# Minibinder replacements against a Nocardioides winged helix-turn-helix protein

The target was a winged helix-turn-helix domain-containing protein from Nocardioides.

Target sequence: MTRSVSASRVATLVGEFDRSPAYAGLADALVLLIGDGRIALDTRLPSERVLTEALGVSRTTVTRAYTALREAGYAEARRGSGTFTRVPGGPARAHDRALLPRPGDDEAIDLNCAAPS

Starting minibinder sequence: SEAARRYGAIVEARLSTLEDPGLSNAEKARRLLQVAREAKRLQRVIRRMPRPTQQDLLNYPFLTVQVRYLRRRIKRLRRRARREARAAA

Computed backbone of the complex, before any changes:
């Protein structure tokens, strides 16, 4: 049994997001849904095309947001099956506390690293 | 754990504030600022824990994303509140 979430549900859950730049705001919103438990781990995300239509943003925005999730470890493409939610470092990658981002150094921690900041 | 409970409380406070249609933009901004402050405090707590759980370590980067999201959202809410105040004057 494969868990999935619809594009309309994602659009509802995301709500308003920062558009400066839009792909980074969307990526952060999606990560928060995972961290909030609103989208469970190992859940199939909607296709980029269908989510684009549901959100009413550019296809490039959604494509770049999904790329940011994959590069940061919050999503993984499965051949023939779509894109699934994950957490960085997998199930057993808890590491030294010294590697954690410092509170207040928010500009040093960007999930997609490519966002202008 | 206590850190995990606090993480859940931060999430709930953010969501309930954003989803409450009865709060003005200024009220939402004030409440979300406190949520962001609590998220930063929890990060410091987790960094100082002698034995953080795997869940605490998994939650930590989400707190960073929450703080970044909240800063941007508070900025927008304050901008809207200022426009509303000027329009009412």
């Amino acid at each position: 049994m494969t868990r999935s979430v619809s594009a309309s549900r994602v659009a509802t859950l995301v709500g308003e997001f920062d558009r400066s730049p839009a792909y980074a705001g969307l990526a952060d919103a999606l990560v928060l849904l995972i961290g909030d438990g609103r989208i469970a781990l190992d859940t199939r995300l909607p296709s980029e095309r269908v989510l684009t239509e549901a959100l009413g943003v550019s296809r490039t925005t959604v494509t770049r947001a999904y790329t940011a999730l994959r590069e940061a470890g919050y999503a993984e493409a499965r051949r023939g099956s779509g894109t699934f939610t994950r957490v960085p470092g997998g199930p057993a990658r808890a590491h030294d506390r010294a590697l954690l981002p410092r509170p207040g150094d928010d500009e040093a921690i960007d999930l997609n690293c490519a966002a202008p900041s | 754990s206590e850190a995990a409970r606090r993480y859940g409380a931060i999430v709930e406070a953010r969501l309930s504030t954003l989803e409450d249609p009865g709060l003005s933009n200024a009220e939402k901004a004030r409440r979300l600022l406190q949520v962001a402050r609590e998220a930063k405090r929890l990060q410091r707590v987790i960094r100082r824990m002698p034995r953080p759980t795997q869940q605490d370590l998994l939650n930590y980067p989400f707190l960073t994303v929450q703080v970044r999201y909240l800063r941007r959202r508070i900025k927008r809410l304050r901008r809207r509140a200022r426009r509303e105040a000027r329009a009412a004057a």

All structures and binding effects were computed predictions, not measurements.

## F62→Y and V65→T

Of the starting design and the F62→Y, V65→T candidate, the better predicted binder was by far the starting design, which remained the baseline. On binder helix 3, F62 had lain against target V31, I34, G35, Y74 and V87. In a shifted pose, tyrosine hydrogen-bonded to target D36 and touched L32 but left I34, Y74 and V87, while T65 kept valine's partners. Both replacements brought hydroxyls to a largely nonpolar surface, where burying them was probably costly.

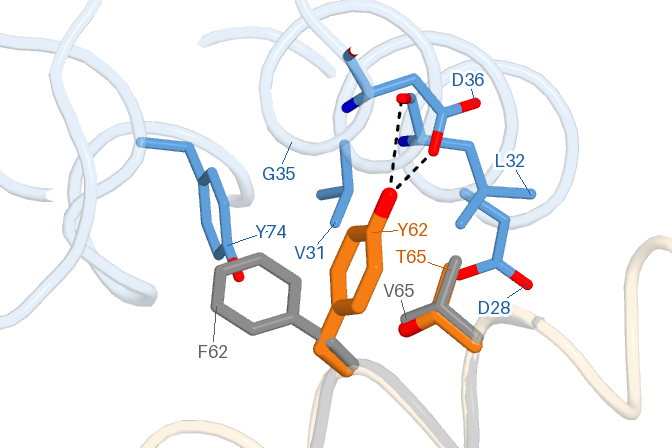
F62→Y and V65→T, with the old binder overlaid on the new pose, old side chains in gray, new ones in orange, and target residues including V31, L32 and D36 in blue. Throughout, dashed lines are the polar contacts of just the one model drawn; a bond that most other predictions lack is treated as absent in the text.

## L15→A and R68→K

Carrying L15→A and R68→K, the binder was predicted to be weaker than the baseline. Alanine on helix 1 gave up leucine's faint contact with target D36. Lysine on helix 3 retained the salt bridge to target D28, but the pose moved and binder Y60 lost its hydrogen bond to the backbone of target P101. Either replacement could have been responsible.

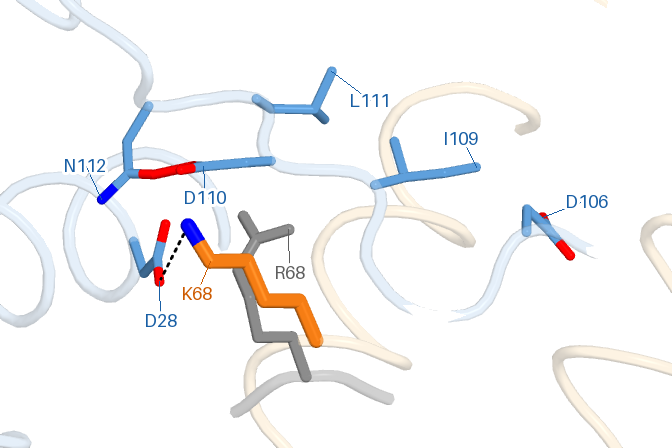
R68→K, with target residues including D28, D106 and D110.

## Y7→F and L15→I

Engineered into the baseline, Y7→F and L15→I loosened predicted binding. On helix 1, Y7 had hydrogen-bonded to the backbone of target G35, which phenylalanine, lacking the hydroxyl, only grazed. I15 settled against target D36 more closely than leucine had. The missing hydrogen bond was a plausible cause, although the replacements were not separated.

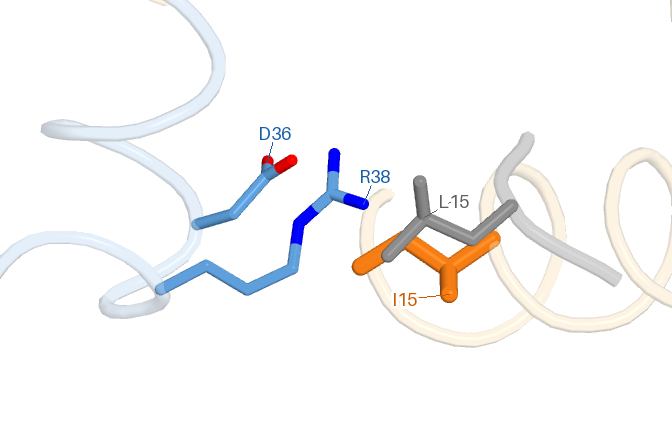
L15→I, with target D36 and R38.

## P50→L and R68→H

With P50→L and R68→H, modelled binding deteriorated relative to the baseline. The binder loop lost the backbone hydrogen bond from position 50 to target R97. Histidine, shorter than arginine and mostly neutral, did not maintain the salt bridge to target D28. The pose shifted, and both losses may have contributed.

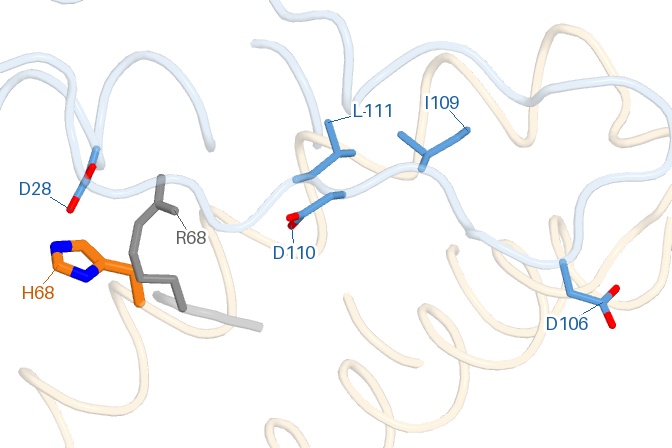
R68→H, with target residues including D28, D106 and L111.

## R48→S

The predicted consequence of R48→S was essentially preserved binding, and the baseline was kept. At the end of binder helix 2, arginine and serine alike only brushed target R97. Removing a long, charged side chain at so little cost suggested that this position contributed little.

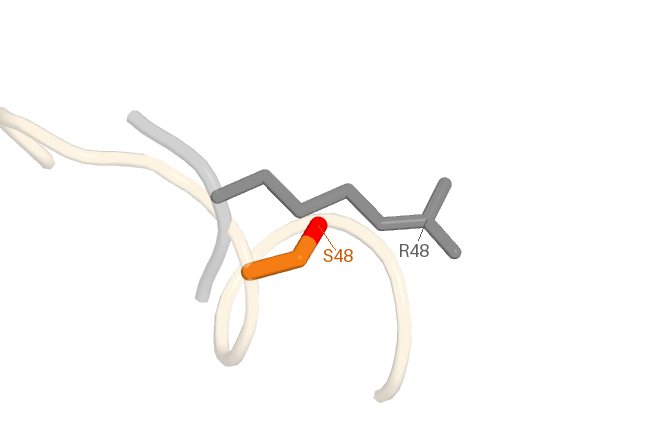
R48→S, with no target residue near enough to show.

## R68→K and R71→Y

Between the baseline and the R68→K, R71→Y candidate, the better predicted binder was the baseline. Lysine again paired with target D28. Nearby on helix 3, tyrosine traded R71's salt bridge to target D106 for packing against E107 and L111. That trade may have been unfavorable, but R68→K had now appeared in two weaker candidates and was also suspect.

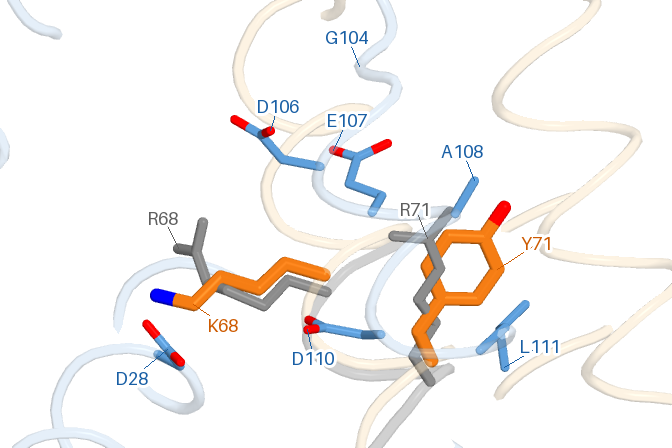
R68→K and R71→Y, with target residues including D28, D106, E107 and L111.

## R48→H

Carrying R48→H, the candidate was predicted to bind much like the baseline, which stayed in place. Histidine had no lasting target contact, whereas arginine had skimmed target R97. Together with the serine result, this pointed to a tolerant position at the interface's edge.

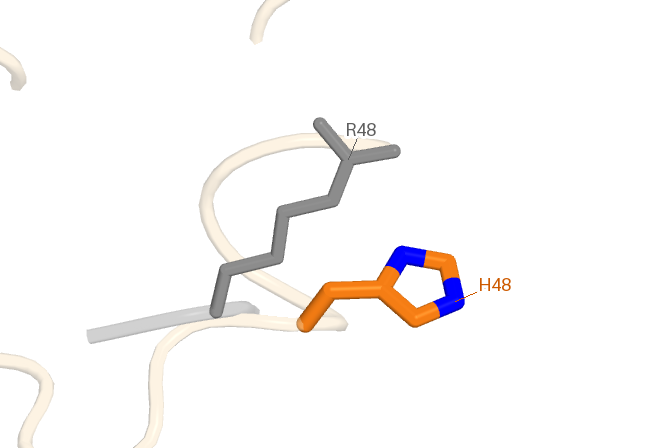
R48→H, with no target residue within drawing range.

## A39→V

Introduced into the baseline, A39→V tightened predicted binding, and this candidate became the new baseline. Neither residue at this helix 2 position made steady contact with the target. The pose shifted, and binder Q43 and R47 came away from target P103, so direct contacts did not explain the gain. The larger side chain may have adjusted how the binder's helices fitted together.

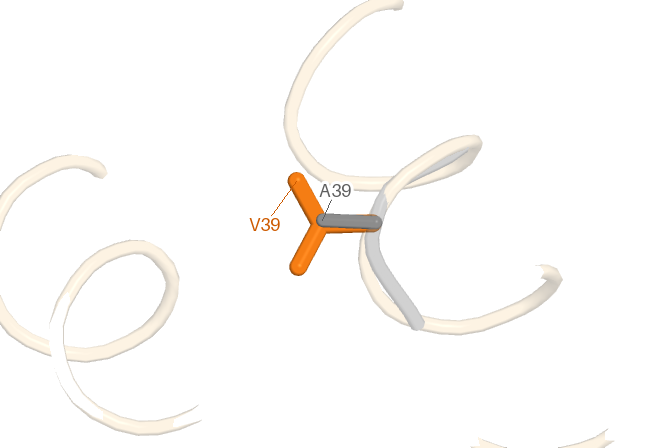
A39→V, with the old binder overlaid on the new pose and no target residue near enough to show.

## V11→L and E12→R

With V11→L and E12→R, computed binding deteriorated sharply relative to the new baseline. On helix 1, leucine rested against target D36 as valine had, and position 12 had no stable target contact before or after. The pose changed, but these contacts left the large loss unexplained. Extra bulk at 11 and charge reversal at 12 were both possible causes.

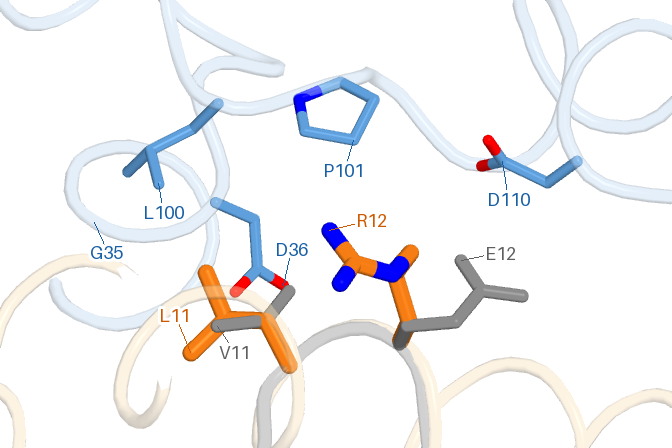
V11→L and E12→R, with the old binder overlaid on the new pose and target residues including G35, D36 and L100.

## Y7→T and Q55→T

The predicted consequence of Y7→T and Q55→T was greatly weakened binding. The short T7 lost tyrosine's hydrogen bond to target G35, while T55 on helix 3 gained only a glancing contact with target R93. As the pose moved, binder F62 left target I34 and Y74, and binder L58 left target V87. As with Y7→F, the result suggested that tyrosine helped anchor helix 1.

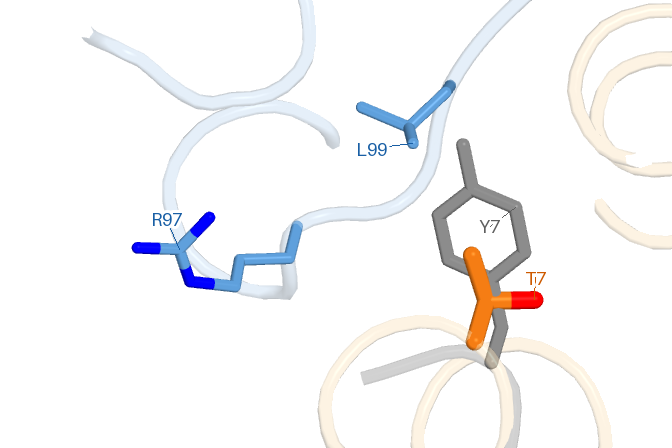
Y7→T, with the old binder overlaid on the new pose and target R97 and L99.

## V65→A

Of the baseline and the V65→A candidate, the baseline was the better predicted binder. Valine on helix 3 had fitted against target D28, V31 and L32, whereas alanine reached only V31. Because this replacement came alone, it gave clearer evidence that position 65 needed enough bulk to cover this stretch of target helix.

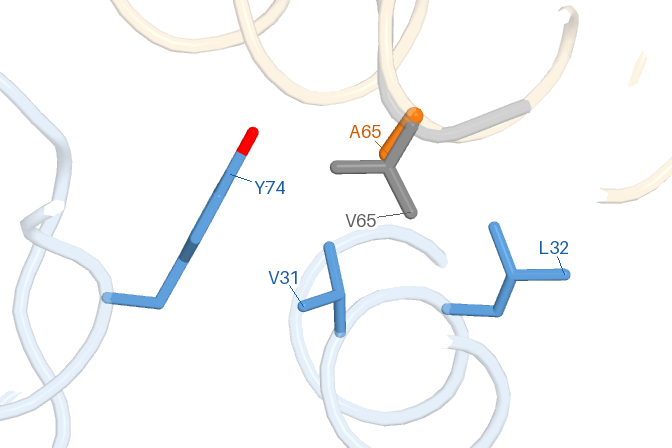
V65→A, with the old binder overlaid on the new pose and target V31, L32 and Y74.

## E19→K and F62→M

Carrying E19→K and F62→M, the binder was expected to be far weaker than the baseline. Charge reversal on helix 1 removed the salt bridge to target R38. Flexible methionine kept much of phenylalanine's patch but exchanged target I34 for L32, and binder Y7 lost its hydrogen bond in the altered pose. Losing the charge pair, the aromatic ring or both could have mattered.

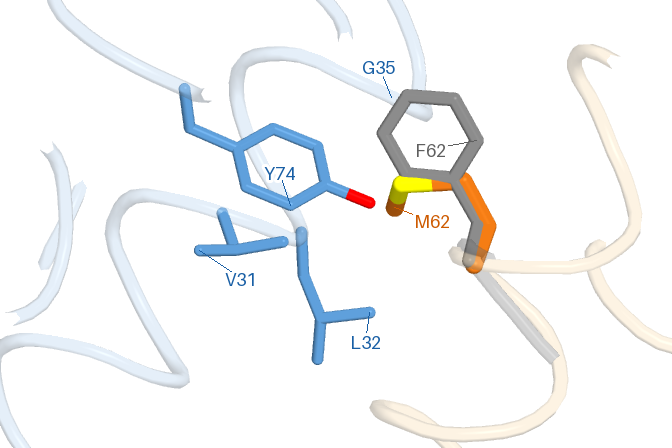
F62→M, with the old binder overlaid on the new pose and target V31, L32, G35 and Y74.

## E12→Q and P61→Q

Built into the baseline, E12→Q and P61→Q tightened modelled binding, and both were carried forward. Position 12 still had no steady target contact. On helix 3, P61 had lightly touched target Y74, and glutamine also grazed P88 in a shifted pose. Such faint contacts hardly explained the gain. Removing a negative charge may have suited an acidic target surface, or removing proline may have relaxed the helix.

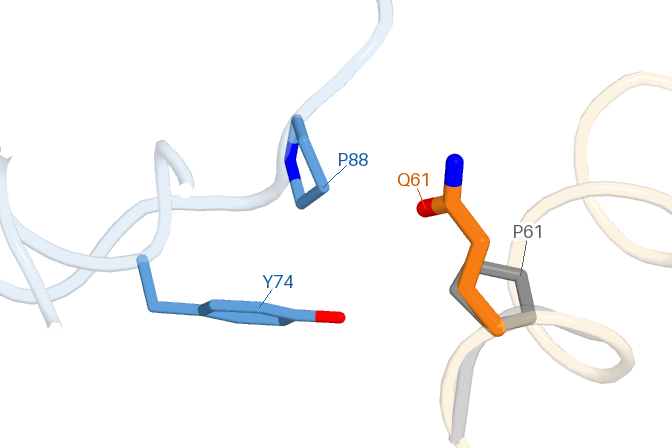
P61→Q, with the old binder overlaid on the new pose and target Y74 and P88.

## R73→E and R80→I

With R73→E and R80→I, predicted binding deteriorated relative to the updated baseline. Both helix 3 arginines had formed salt bridges with E16 in a target loop, and neither new residue engaged the target. Binder E19 also lost its pairing with target R38. This end of the helix apparently benefited from positive charge.

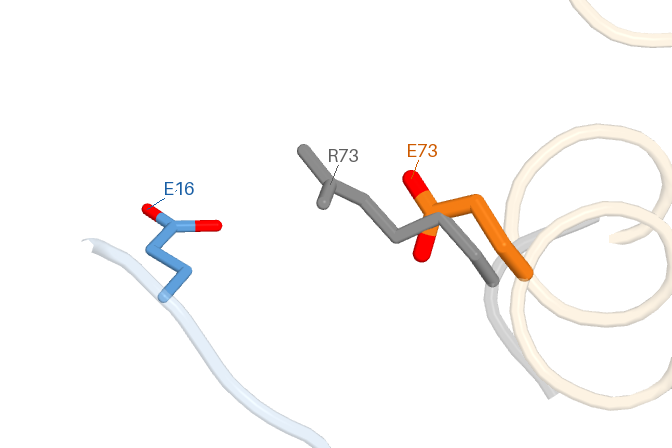
R73→E, with target E16.

## L15→I and Q66→M

The computed consequence of L15→I and Q66→M was strengthened binding, making this candidate the baseline. The pose shifted, and isoleucine nestled against target D36, where leucine had only skirted D36 and R38. On helix 3, methionine met target L32 as glutamine had, plausibly offering a better nonpolar match. L15→I had earlier appeared in a weaker candidate alongside Y7→F, so its own contribution remained uncertain.

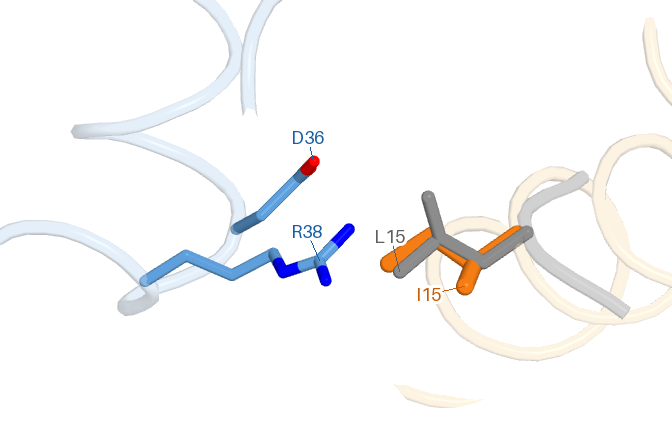
L15→I beside target D36 and R38.

## R47→A and Y69→H

Of the baseline and the R47→A, Y69→H candidate, neither was clearly the better predicted binder, so the baseline stayed. By then R47 on helix 2 had only a marginal contact with target P101, leaving little for alanine to lose. On helix 3, histidine took over tyrosine's contact with target L32, suggesting that a smaller ring could serve.

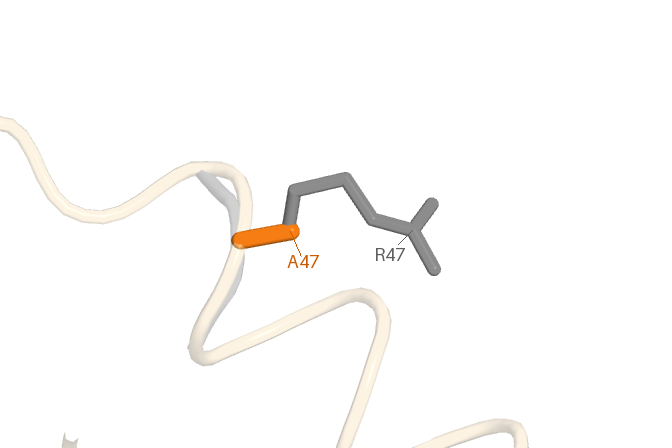
R47→A, with the old binder overlaid on the new pose and no target residue near enough to show.

## V11→E and L58→I

Engineered into the baseline, V11→E and L58→I greatly loosened predicted binding. On helix 3, isoleucine retained leucine's contact with target V87. Glutamate gained a hydrogen bond to the backbone of target D36 but placed a negative charge beside that acidic residue, where valine had been neutral. Repulsion probably outweighed the new bond, although V11→E was not tried alone.

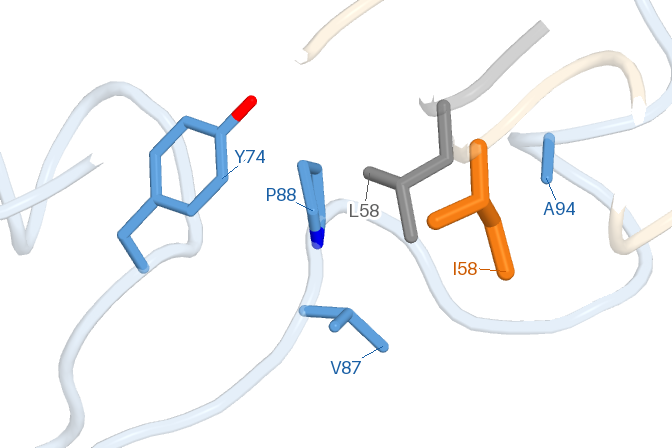
L58→I, with target Y74, V87, P88 and A94.

## The final design and what the target wanted

The best design overall carried E12→Q, L15→I, A39→V, P61→Q and Q66→M. It was predicted to bind far better than the start, with a confidently modelled interface.

Final sequence: SEAARRYGAIVQARISTLEDPGLSNAEKARRLLQVAREVKRLQRVIRRMPRPTQQDLLNYQFLTVMVRYLRRRIKRLRRRARREARAAA

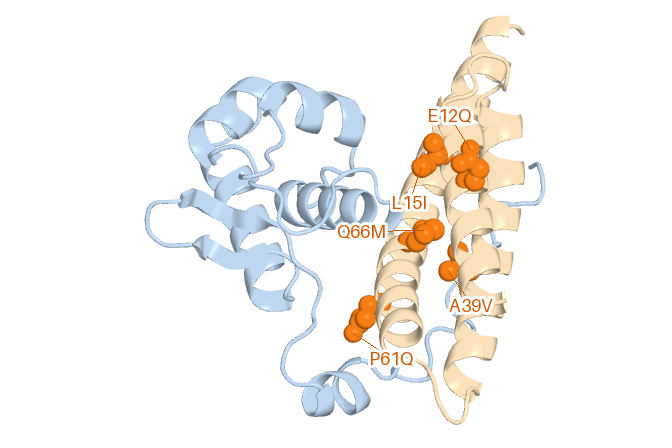
The final complex, with the target in pale blue, the binder in pale orange and side chains that differ from the start as orange spheres.

The predictions favored a nonpolar face on binder helix 3 against target V31, L32, I34, G35 and Y74: phenylalanine at 62, valine's bulk at 65, methionine at 66 and a ring at 69. Along the same helix they favored positive charge, with binder R68 facing target D28, R72 facing target D18, and R73, R76 and R80 facing target E16. Binder L57, L58 and Y60 extended the packing to target V87 and L99 through P101.

On binder helix 1, the favored set was tyrosine at 7 for the backbone of target G35, valine at 11, arginine at 14 and isoleucine at 15 around target D36, and glutamate at 19 opposite target R38. Valine at binder position 39 helped without steady target contact, while position 48 tolerated change.

The predictions argued against shrinking binder V65. Less certainly, because these replacements came in pairs, they also disfavored hydroxyls at 62 and 65, methionine at 62, a larger or acidic residue at 11, replacing Y7 or R68, and breaking the salt bridges to target E16 and R38.